# Side-chain recognition between an antibody Fv and an HMA domain

The target is an HMA domain-containing protein from Acidobacteriota, and the sequence shown may be a single domain of it.

Target sequence: MKVANESTSEPRKNDNGFTTVTAPEIVCGGCASSITKAFADVEGVSAVEVDVQTKRVTVHHDQATSREKIVEVLDRAGYSAE

Starting antibody Fv: VH: QVQLQESGPGLVKPSETLSLTCTVSGFSISFQLWHWVRQAPGKGLEWLGVIFSGGVTNYNTPFTSRLTISVDTSKNQFSLKLSSVTAADTAVYYCARSFQLAFDHWGQGTLVTVSS VL: EIVLTQSPDFQSVTPKEKVTITCRASQSISSHLHWYQQKPDQSPKLLIKHASELESGIPSRFSGSGSGTDFTLTINSLEAEDAATYYCQQSYGYPATFGQGTKLEIK

Predicted starting complex, target first:
């Protein structure tokens, strides 16, 4: 087998998900940069997408990262989730 | 303009590995979400999986043991390997990009036929 | 897995008529539903995102509505070029899933 079967915990293949929230305080590209930076040091986050026009934030993360954590990070950055 | 183009063999023998590459142009592959979607002849669309440029993946459940998606940022490409193929894997294979999980850019598609 | 069921599977329509296509989700998906058009031998094209948001460059005769479990794609005045298969897709969770498709033909 070319790849060592890490099936004892092959969680890598399906260990990520995503959370989408609306943050009404998003108004410009500066907000998108701030939100992206707020998640830069969050363990388990693999990508952040910010849509300024619709005020949506989609955070791509592992199974250990909760929605509550994501909302907490956004709130600390000044972006309360709906 | 973001453009995606699938490439690879159009004919694969049963039990072998289907291998495709998507070349991305007009945009960096980094920090984006890249997907494979297939469509069996005359049938609907089936999502296979996603990769982030950092190598994190999520695969549709029936494919978790056979599917590998990988990214090569130096070539601005991502790829698909599907092992142990059967006739049921005959389909048009599309690569696609998502934003906010809507597929806003698609490759032209490439037909892969699994036949002896 | 979230199942999307479209209705009808097939519809033959006259140009300039109003067409509606429905998509029903097996559980609530809020507004995380998108619509695609696929013409013969072409890749899908995004029409509507997040239930009701028209994608840039898509004609205004297309519109979307709904939330929760019941969603509708509307073509207010059908053009001959709208003959295609239409798919809904949910982005509420992995795996991403598509409806089975609705084929529109021109009478």
């Amino acid at each position: 087998m070319k790849v060592a079967n890490e099936s004892t915990s092959e969680p890598r293949k399906n260990d990520n998900g995503f959370t989408t929230v609306t943050a009404p305080e998003i108004v410009c590209g500066g907000c998108a940069s701030s939100i992206t930076k707020a998640f830069a040091d969050v363990e388990g986050v693999s990508a952040v997408e910010v849509d300024v026009q619709t005020k949506r934030v989609t955070v791509h993360h592992d199974q250990a990262t909760s929605r509550e954590k994501i909302v907490e990070v956004l709130d600390r950055a000044g972006y309360s989730a709906e | 303009q973001v453009q995606l183009q699938e490439s690879g063999p159009g004919l694969v023998k049963p039990s072998e590995t289907l291998s495709l590459t998507c070349t991305v142009s007009g945009f960096s592959i980094s920090f984006q979400l890249w997907h494979w979607v297939r469509q069996a002849p005359g049938k609907g669309l089936e999502w296979l999986g996603v990769i982030f440029s950092g190598g994190v993946t999520n695969y549709n459940t029936p494919f978790t043991s056979r599917l590998t998606i990988s990214v090569d940022t130096s070539k601005n490409q991502f790829s698909l390997k599907l092992s142990s193929v059967t006739a049921a894997d005959t389909a048009v294979y599309y690569c696609a990009r998502s934003f906010q999980l809507a597929f806003d850019h698609w490759g032209q598609g490439t037909l892969v036929t699994v036949s002896s | 897995e979230i199942v999307l069921t479209q209705s009808p599977d097939f519809q033959s329509v006259t140009p300039k008529e109003k067409v509606t296509i429905t998509c029903r989700a097996s559980q609530s998906i809020s507004s995380h539903l998108h619509w695609y058009q696929q013409k013969p031998d072409q890749s899908p094209k995004l029409l509507i995102k997040h239930a009701s948001e028209l994608e840039s460059g898509i004609p205004s005769r297309f519109s979307g509505s709904g939330s929760g479990t019941d969603f509708t794609l509307t073509i207010n005045s059908l053009e001959a070029e709208d003959a295609a298969t239409y798919y809904c897709q949910q982005s509420y969770g992995y795996p991403a899933t598509f409806g089975q498709g609705t084929k529109l033909e021109i009478k």

The site lies mainly on the target's β-strands. F18, A47 and H60 offer surfaces for packing, while T20, S46 and T58 add small polar groups. The acidic E49 and D51 and the basic R56 form a charged region, and a loop carrying R12, N14 and N16 borders the site.

Antibody residues carry the prefix H: for the heavy chain or L: for the light chain, and target residues have none. Numbering runs sequentially along each chain and follows no antibody scheme. All structures and binding outcomes here are computed predictions, with no measured affinities behind them. Each variant is compared with the parent sequence, meaning the best design up to that point, and a replacement is carried forward only where stated.

## 1. H:F99D

H:F99, in CDR-H3, lays its ring against E49 and D51. With aspartate in its place, the variant scores below the parent sequence.

The model finds no reliable pose for the complex. The replacement removes a broad packing surface and brings a negative charge toward two target carboxylates, so lost contact and repulsion are both plausible causes.

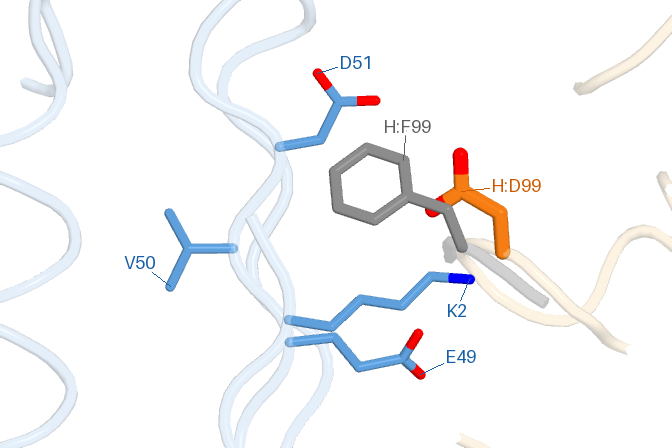
The H:F99D replacement is shown with the old side chain in gray, the new one in orange, and target residues K2, E49, V50 and D51 in blue. Dashes in these pictures mark polar contacts in a single prediction; a bond that most other predictions lack is treated as absent in the text.

## 2. L:S91K

Lysine replaces L:S91, a CDR-L3 residue that only grazes F18. By the model, this variant is far less likely to bind.

No bound arrangement is predicted with confidence. Serine probably occupies a confined space beside the aromatic ring, where a long, charged side chain would find neither room nor a partner.

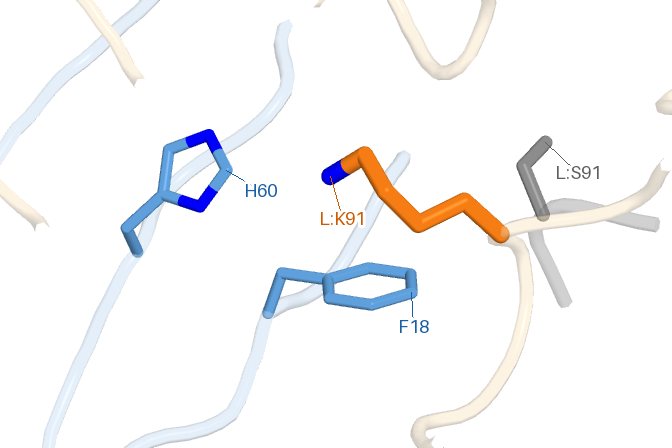
L:S91K is overlaid on the pose of the parent sequence, beside target F18 and H60.

## 3. H:F52Q

In CDR-H2, H:F52 rests on A47 and H60. Exchanging it for glutamine gives a variant that scores far below the parent sequence.

The placement of the antibody becomes uncertain. An alanine methyl group and a histidine ring suit a nonpolar neighbour, whereas a flexible amide would probably give up water here without gaining hydrogen bonds in return.

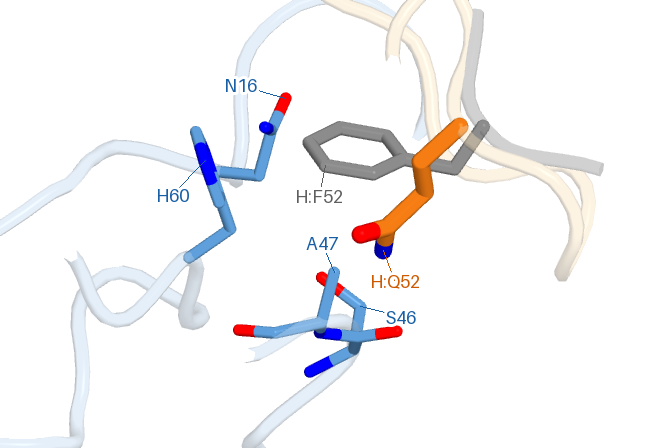
H:F52Q is superimposed on the pose of the parent sequence, with target N16, S46, A47 and H60.

## 4. H:Q100F

H:Q100, in CDR-H3, touches D51 and hydrogen-bonds to T58 and the backbone of E49, while its own backbone also bonds to E49. The phenylalanine variant scores about level with the parent sequence, which stays as it is.

The bond from the antibody backbone survives, and the ring lies against E49, V50, D51, R56, V57 and T58. Elsewhere, L:E53 comes close to the like-charged D51. Wider packing appears roughly to offset the lost side-chain hydrogen bonds, so different chemistries can serve one position about equally well.

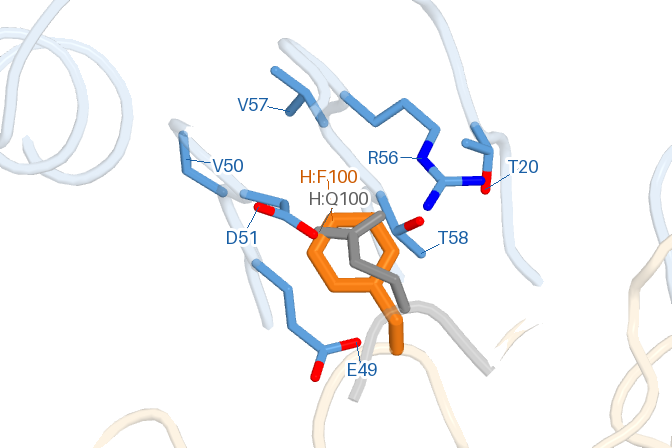
H:Q100F appears among target residues including E49, D51, R56 and T58.

## 5. L:S31D

L:S31, in CDR-L1, has no lasting contact with the target. The aspartate variant scores above the parent sequence and takes over that role.

L:D31 forms a salt bridge with R56, which the starting design already engages through L:H50 and L:E53. The broad guanidinium group of arginine can accept more than one acidic partner. The added bridge probably explains the gain, which comes even though L:E53 now sits near the negative charge of D51.

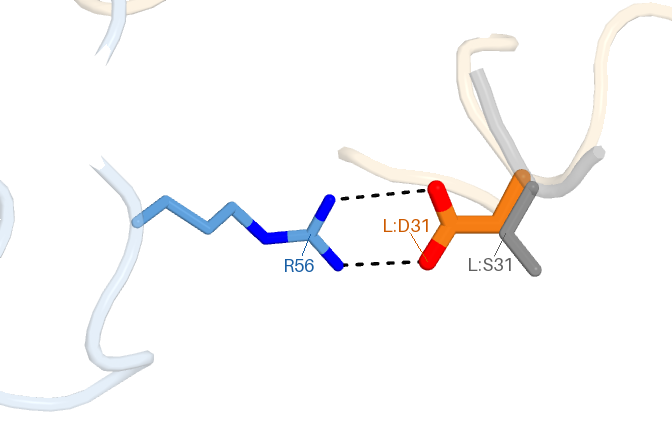
L:S31D is shown with target R56.

## 6. L:Y94N

The ring of L:Y94, in CDR-L3, covers G17 and F18. Asparagine at this position makes binding far less likely, by the model.

The prediction no longer settles on a dependable pose. Glycine leaves the target backbone exposed, and together with F18 it offers a good surface for a flat ring. Asparagine is probably too short and too polar to cover it.

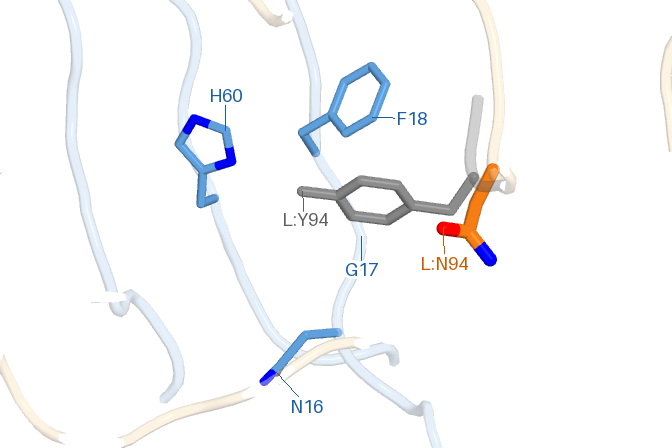
L:Y94N is laid onto the pose of the parent sequence, near target N16, G17, F18 and H60.

## 7. L:H32D

Aspartate replaces L:H32, the CDR-L1 residue that leans on T20. The result scores below the parent sequence.

L:D32 keeps no regular contact with the target, and H:L101 loses the packing it has against H60 in the parent sequence. Although R56 is nearby, no new salt bridge forms. The histidine ring seems to provide a fit that a shorter acidic group cannot reproduce.

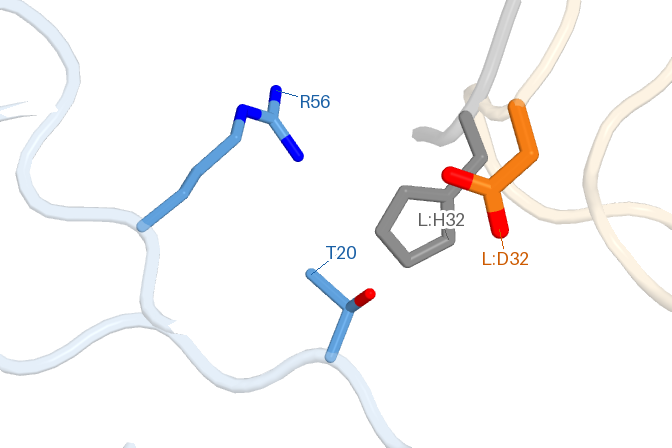
L:H32D is drawn alongside target T20 and R56.

## 8. L:D31E

L:D31 pairs with R56, and glutamate keeps its charge while adding a methylene group. The model rates this variant less likely to bind than the parent sequence.

The salt bridge from this position disappears, with no stable contact in its place. The longer, more flexible side chain probably positions its carboxylate less well, a reminder that an ion pair depends on geometry as well as charge.

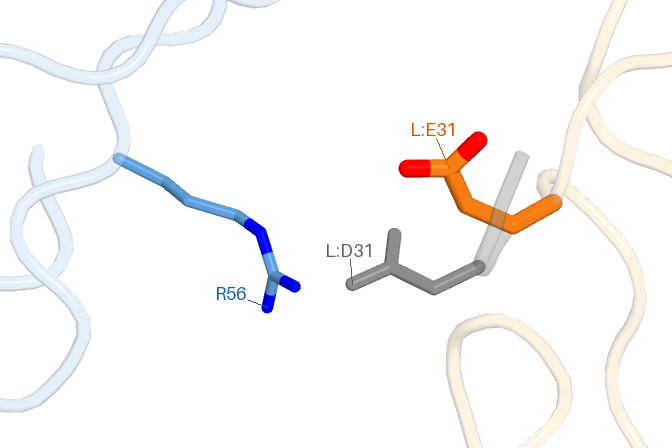
L:D31E is shown together with target R56.

## 9. H:S98G

H:S98, in CDR-H3, makes only glancing contact with E49. Reduced to glycine, it gives a variant that scores far below the parent sequence.

The glycine still brushes E49, and H:L33 gains packing against that residue, so the contacts do not explain the large drop. One possibility is that glycine loosens the loop that presents H:F99, H:Q100 and H:L101.

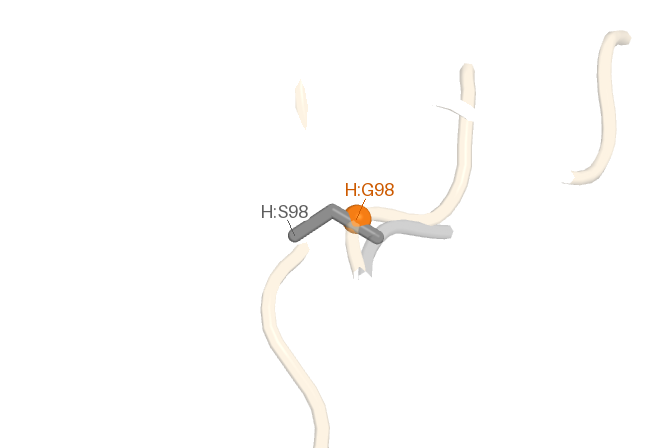
H:S98G is shown in close-up, with no target residue near enough to be drawn.

## 10. L:G93F

Phenylalanine replaces L:G93, a CDR-L3 residue at the very edge of contact with F18. Binding becomes far less likely, by the model.

The antibody shifts on the target, and the new ring merely skims K2. H:L101 gains contact with T58, but H:V56 leaves N16, and H:N58 loses both its packing against N14 and its hydrogen bond to the N16 backbone. The added bulk, or the loss of glycine's backbone freedom, probably forces the shift that separates CDR-H2 from the target loop.

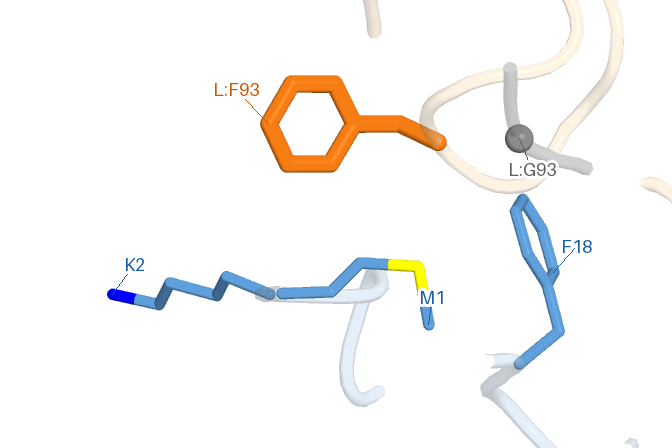
L:G93F appears with target M1, K2 and F18.

## 11. H:F52I

The H:F52 ring, which sits against A47 and H60, is exchanged for isoleucine. This variant scores above the parent sequence, and H:F52I is carried forward with L:S31D.

H:I52 keeps the contact with H60 and meets S46 in place of A47. Set beside the glutamine result, this suggests that the position needs nonpolar packing but not an aromatic ring, and that a compact, branched shape fits better.

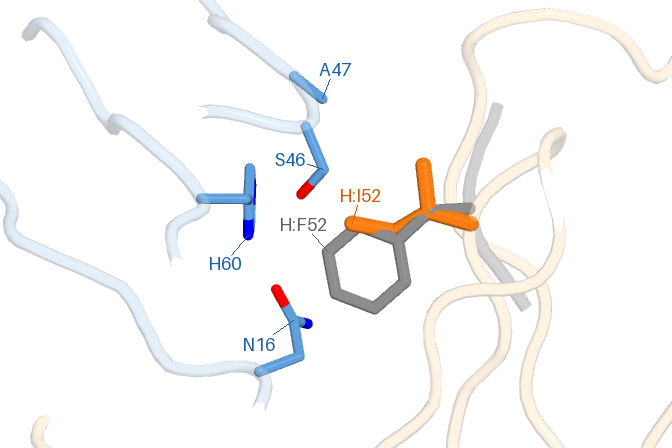
H:F52I is viewed with target N16, S46, A47 and H60.

## 12. H:Q100R

In the current parent sequence, H:Q100 contacts D51 and hydrogen-bonds to E49, T58 and the backbones of E49 and R56. With arginine there, the variant scores far below the parent sequence.

No trustworthy pose emerges. A positive charge might seem suited to E49 and D51, but R56 is also close, and arginine may repel it or be too long to fit against the strands. Since phenylalanine is tolerated, bulk alone is an unlikely explanation.

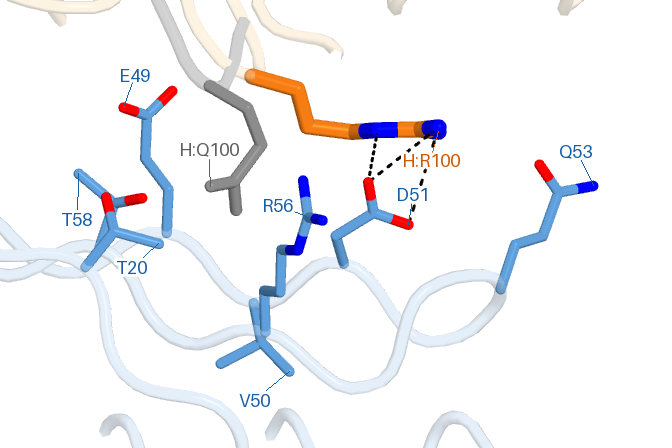
H:Q100R is shown among target residues including E49, D51, R56 and T58.

## 13. H:L101G

H:L101, in CDR-H3, nestles against F18 and H60. Removing its side chain leaves the antibody less likely to bind, by the model.

Glycine makes no persistent contact with the target. The simplest reading is that leucine contributes by covering the two rings with nonpolar surface, although extra loop flexibility may also play a part.

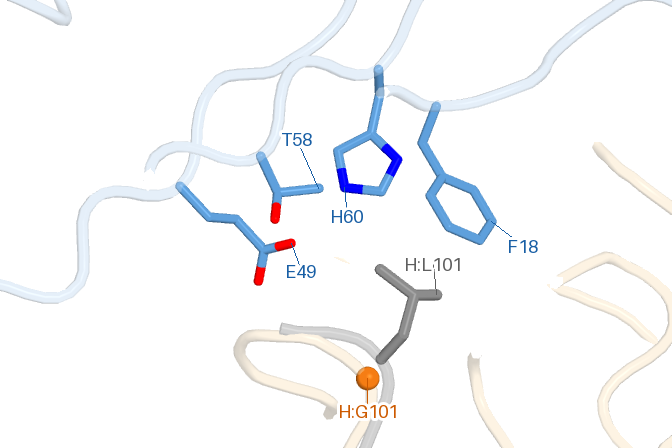
H:L101G is drawn with target F18, E49, T58 and H60.

## 14. H:T57H

Histidine replaces H:T57, a CDR-H2 residue that lightly brushes N16. The variant scores about the same as the parent sequence and is not carried forward.

H:H57 lies against P11 and K13 and hydrogen-bonds to the K13 backbone. Its own backbone bonds to D15 and N16, and H:V56 gains contact with D15. This stretch of the target may be flexible, in which case the cost of ordering it could cancel the benefit of the added contacts.

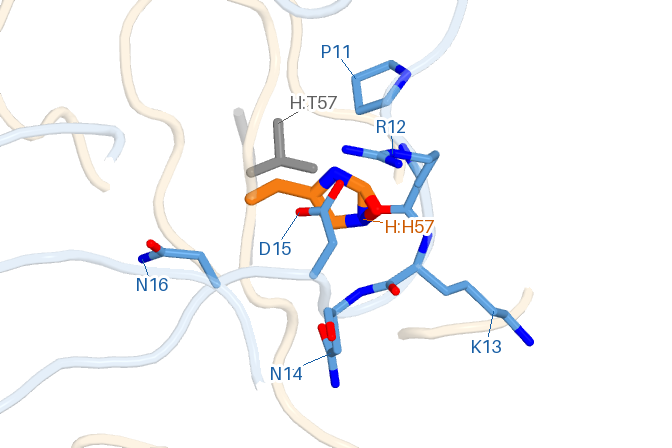
H:T57H is shown beside the target segment from P11 to N16.

## 15. H:I52S

H:I52 fits against S46 and H60. A serine replacement scores far below the parent sequence.

The small polar side chain holds no steady contact with the target. Phenylalanine and isoleucine both outperform glutamine and serine here by a wide margin, which supports the inference that this position depends on hydrophobic bulk.

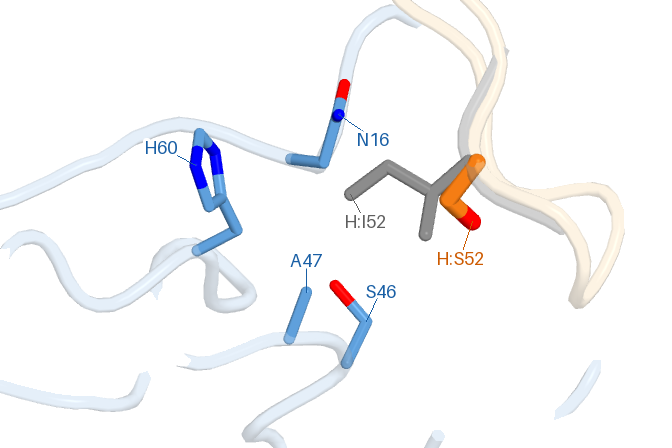
H:I52S appears with target N16, S46, A47 and H60.

## 16. H:L101W

Tryptophan takes the place of H:L101, which contacts both F18 and H60. By the model, the variant is far less likely to bind.

The indole meets F18 but not H60, and the salt bridge between L:E53 and R56 is lost. The larger ring probably disturbs how the antibody sits on the strands. Together with the glycine result, this points to a space suited to a medium-sized side chain.

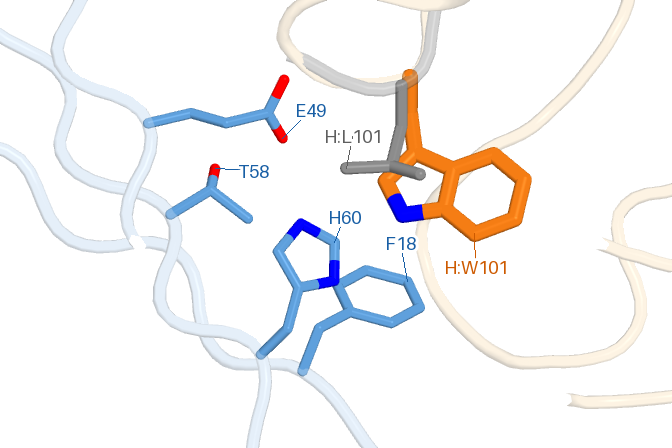
H:L101W is viewed alongside target F18, E49, T58 and H60.

## 17. H:F31N

H:F31, in CDR-H1, makes no sustained contact with the target. Changed to asparagine, it yields a variant that scores above the parent sequence, and the replacement is kept.

H:N31 makes no sustained contact either, so the interface offers no direct explanation. A polar residue may suit an exposed position better, or it may favor a useful conformation of the loop.

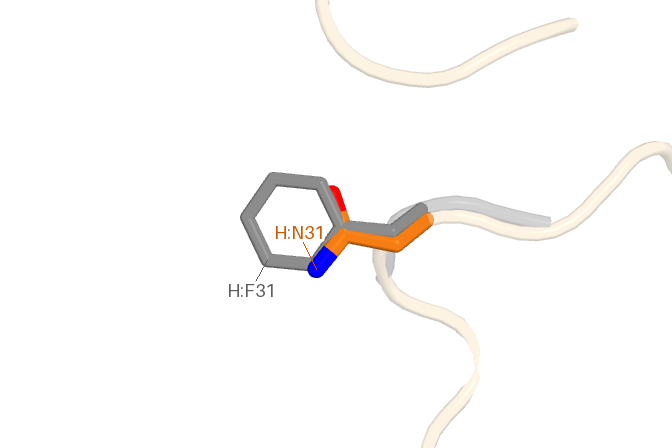
H:F31N is shown on its own, as no target residue lies close enough to be drawn.

## The resulting design and what the target asks of a binder

The best design of the series carries H:F31N + H:F52I + L:S31D. It scores far above the starting Fv, and its interface is predicted with confidence.

Final sequence: VH: QVQLQESGPGLVKPSETLSLTCTVSGFSISNQLWHWVRQAPGKGLEWLGVIISGGVTNYNTPFTSRLTISVDTSKNQFSLKLSSVTAADTAVYYCARSFQLAFDHWGQGTLVTVSS VL: EIVLTQSPDFQSVTPKEKVTITCRASQSISDHLHWYQQKPDQSPKLLIKHASELESGIPSRFSGSGSGTDFTLTINSLEAEDAATYYCQQSYGYPATFGQGTKLEIK

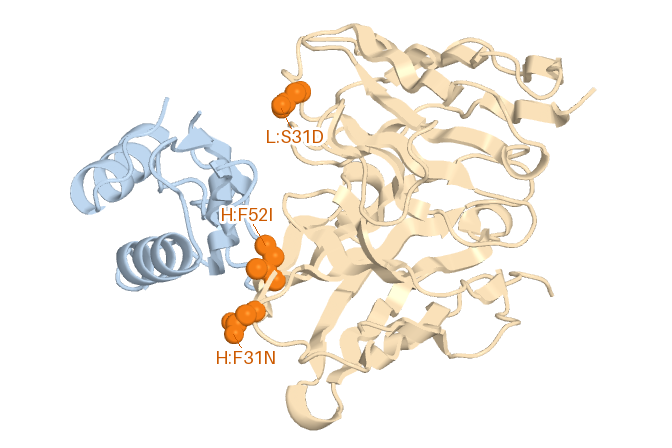
The whole final complex is shown with the target in pale blue, the antibody in pale orange, and the side chains that differ from the start as orange spheres.

Around F18 and H60, the predictions favor nonpolar side chains of well-matched size. Isoleucine at H:52 meets S46 and H60, leucine at H:101 spans F18 and H60, and tyrosine at L:94 covers G17 and F18. Nearby, H:V56 and H:N58 hold the target loop at N16.

In the charged region, they favor a short acidic side chain at L:31, joining L:E53 and L:H50 around R56. Rings are preferred to aspartate at L:32, against T20, and at H:99, against E49 and D51. H:100 accepts either hydrogen-bonding glutamine or broadly packing phenylalanine, both of them uncharged. Away from direct contact, asparagine is preferred to phenylalanine at H:31.

The predictions disfavor polar residues at H:52, asparagine at L:94, a much smaller or larger residue at H:101, arginine at H:100 and the longer acid at L:31. They also favor keeping L:S91, L:G93 and H:S98. These small residues hardly reach the target, yet the replacement tried at each brings a large loss in predicted binding.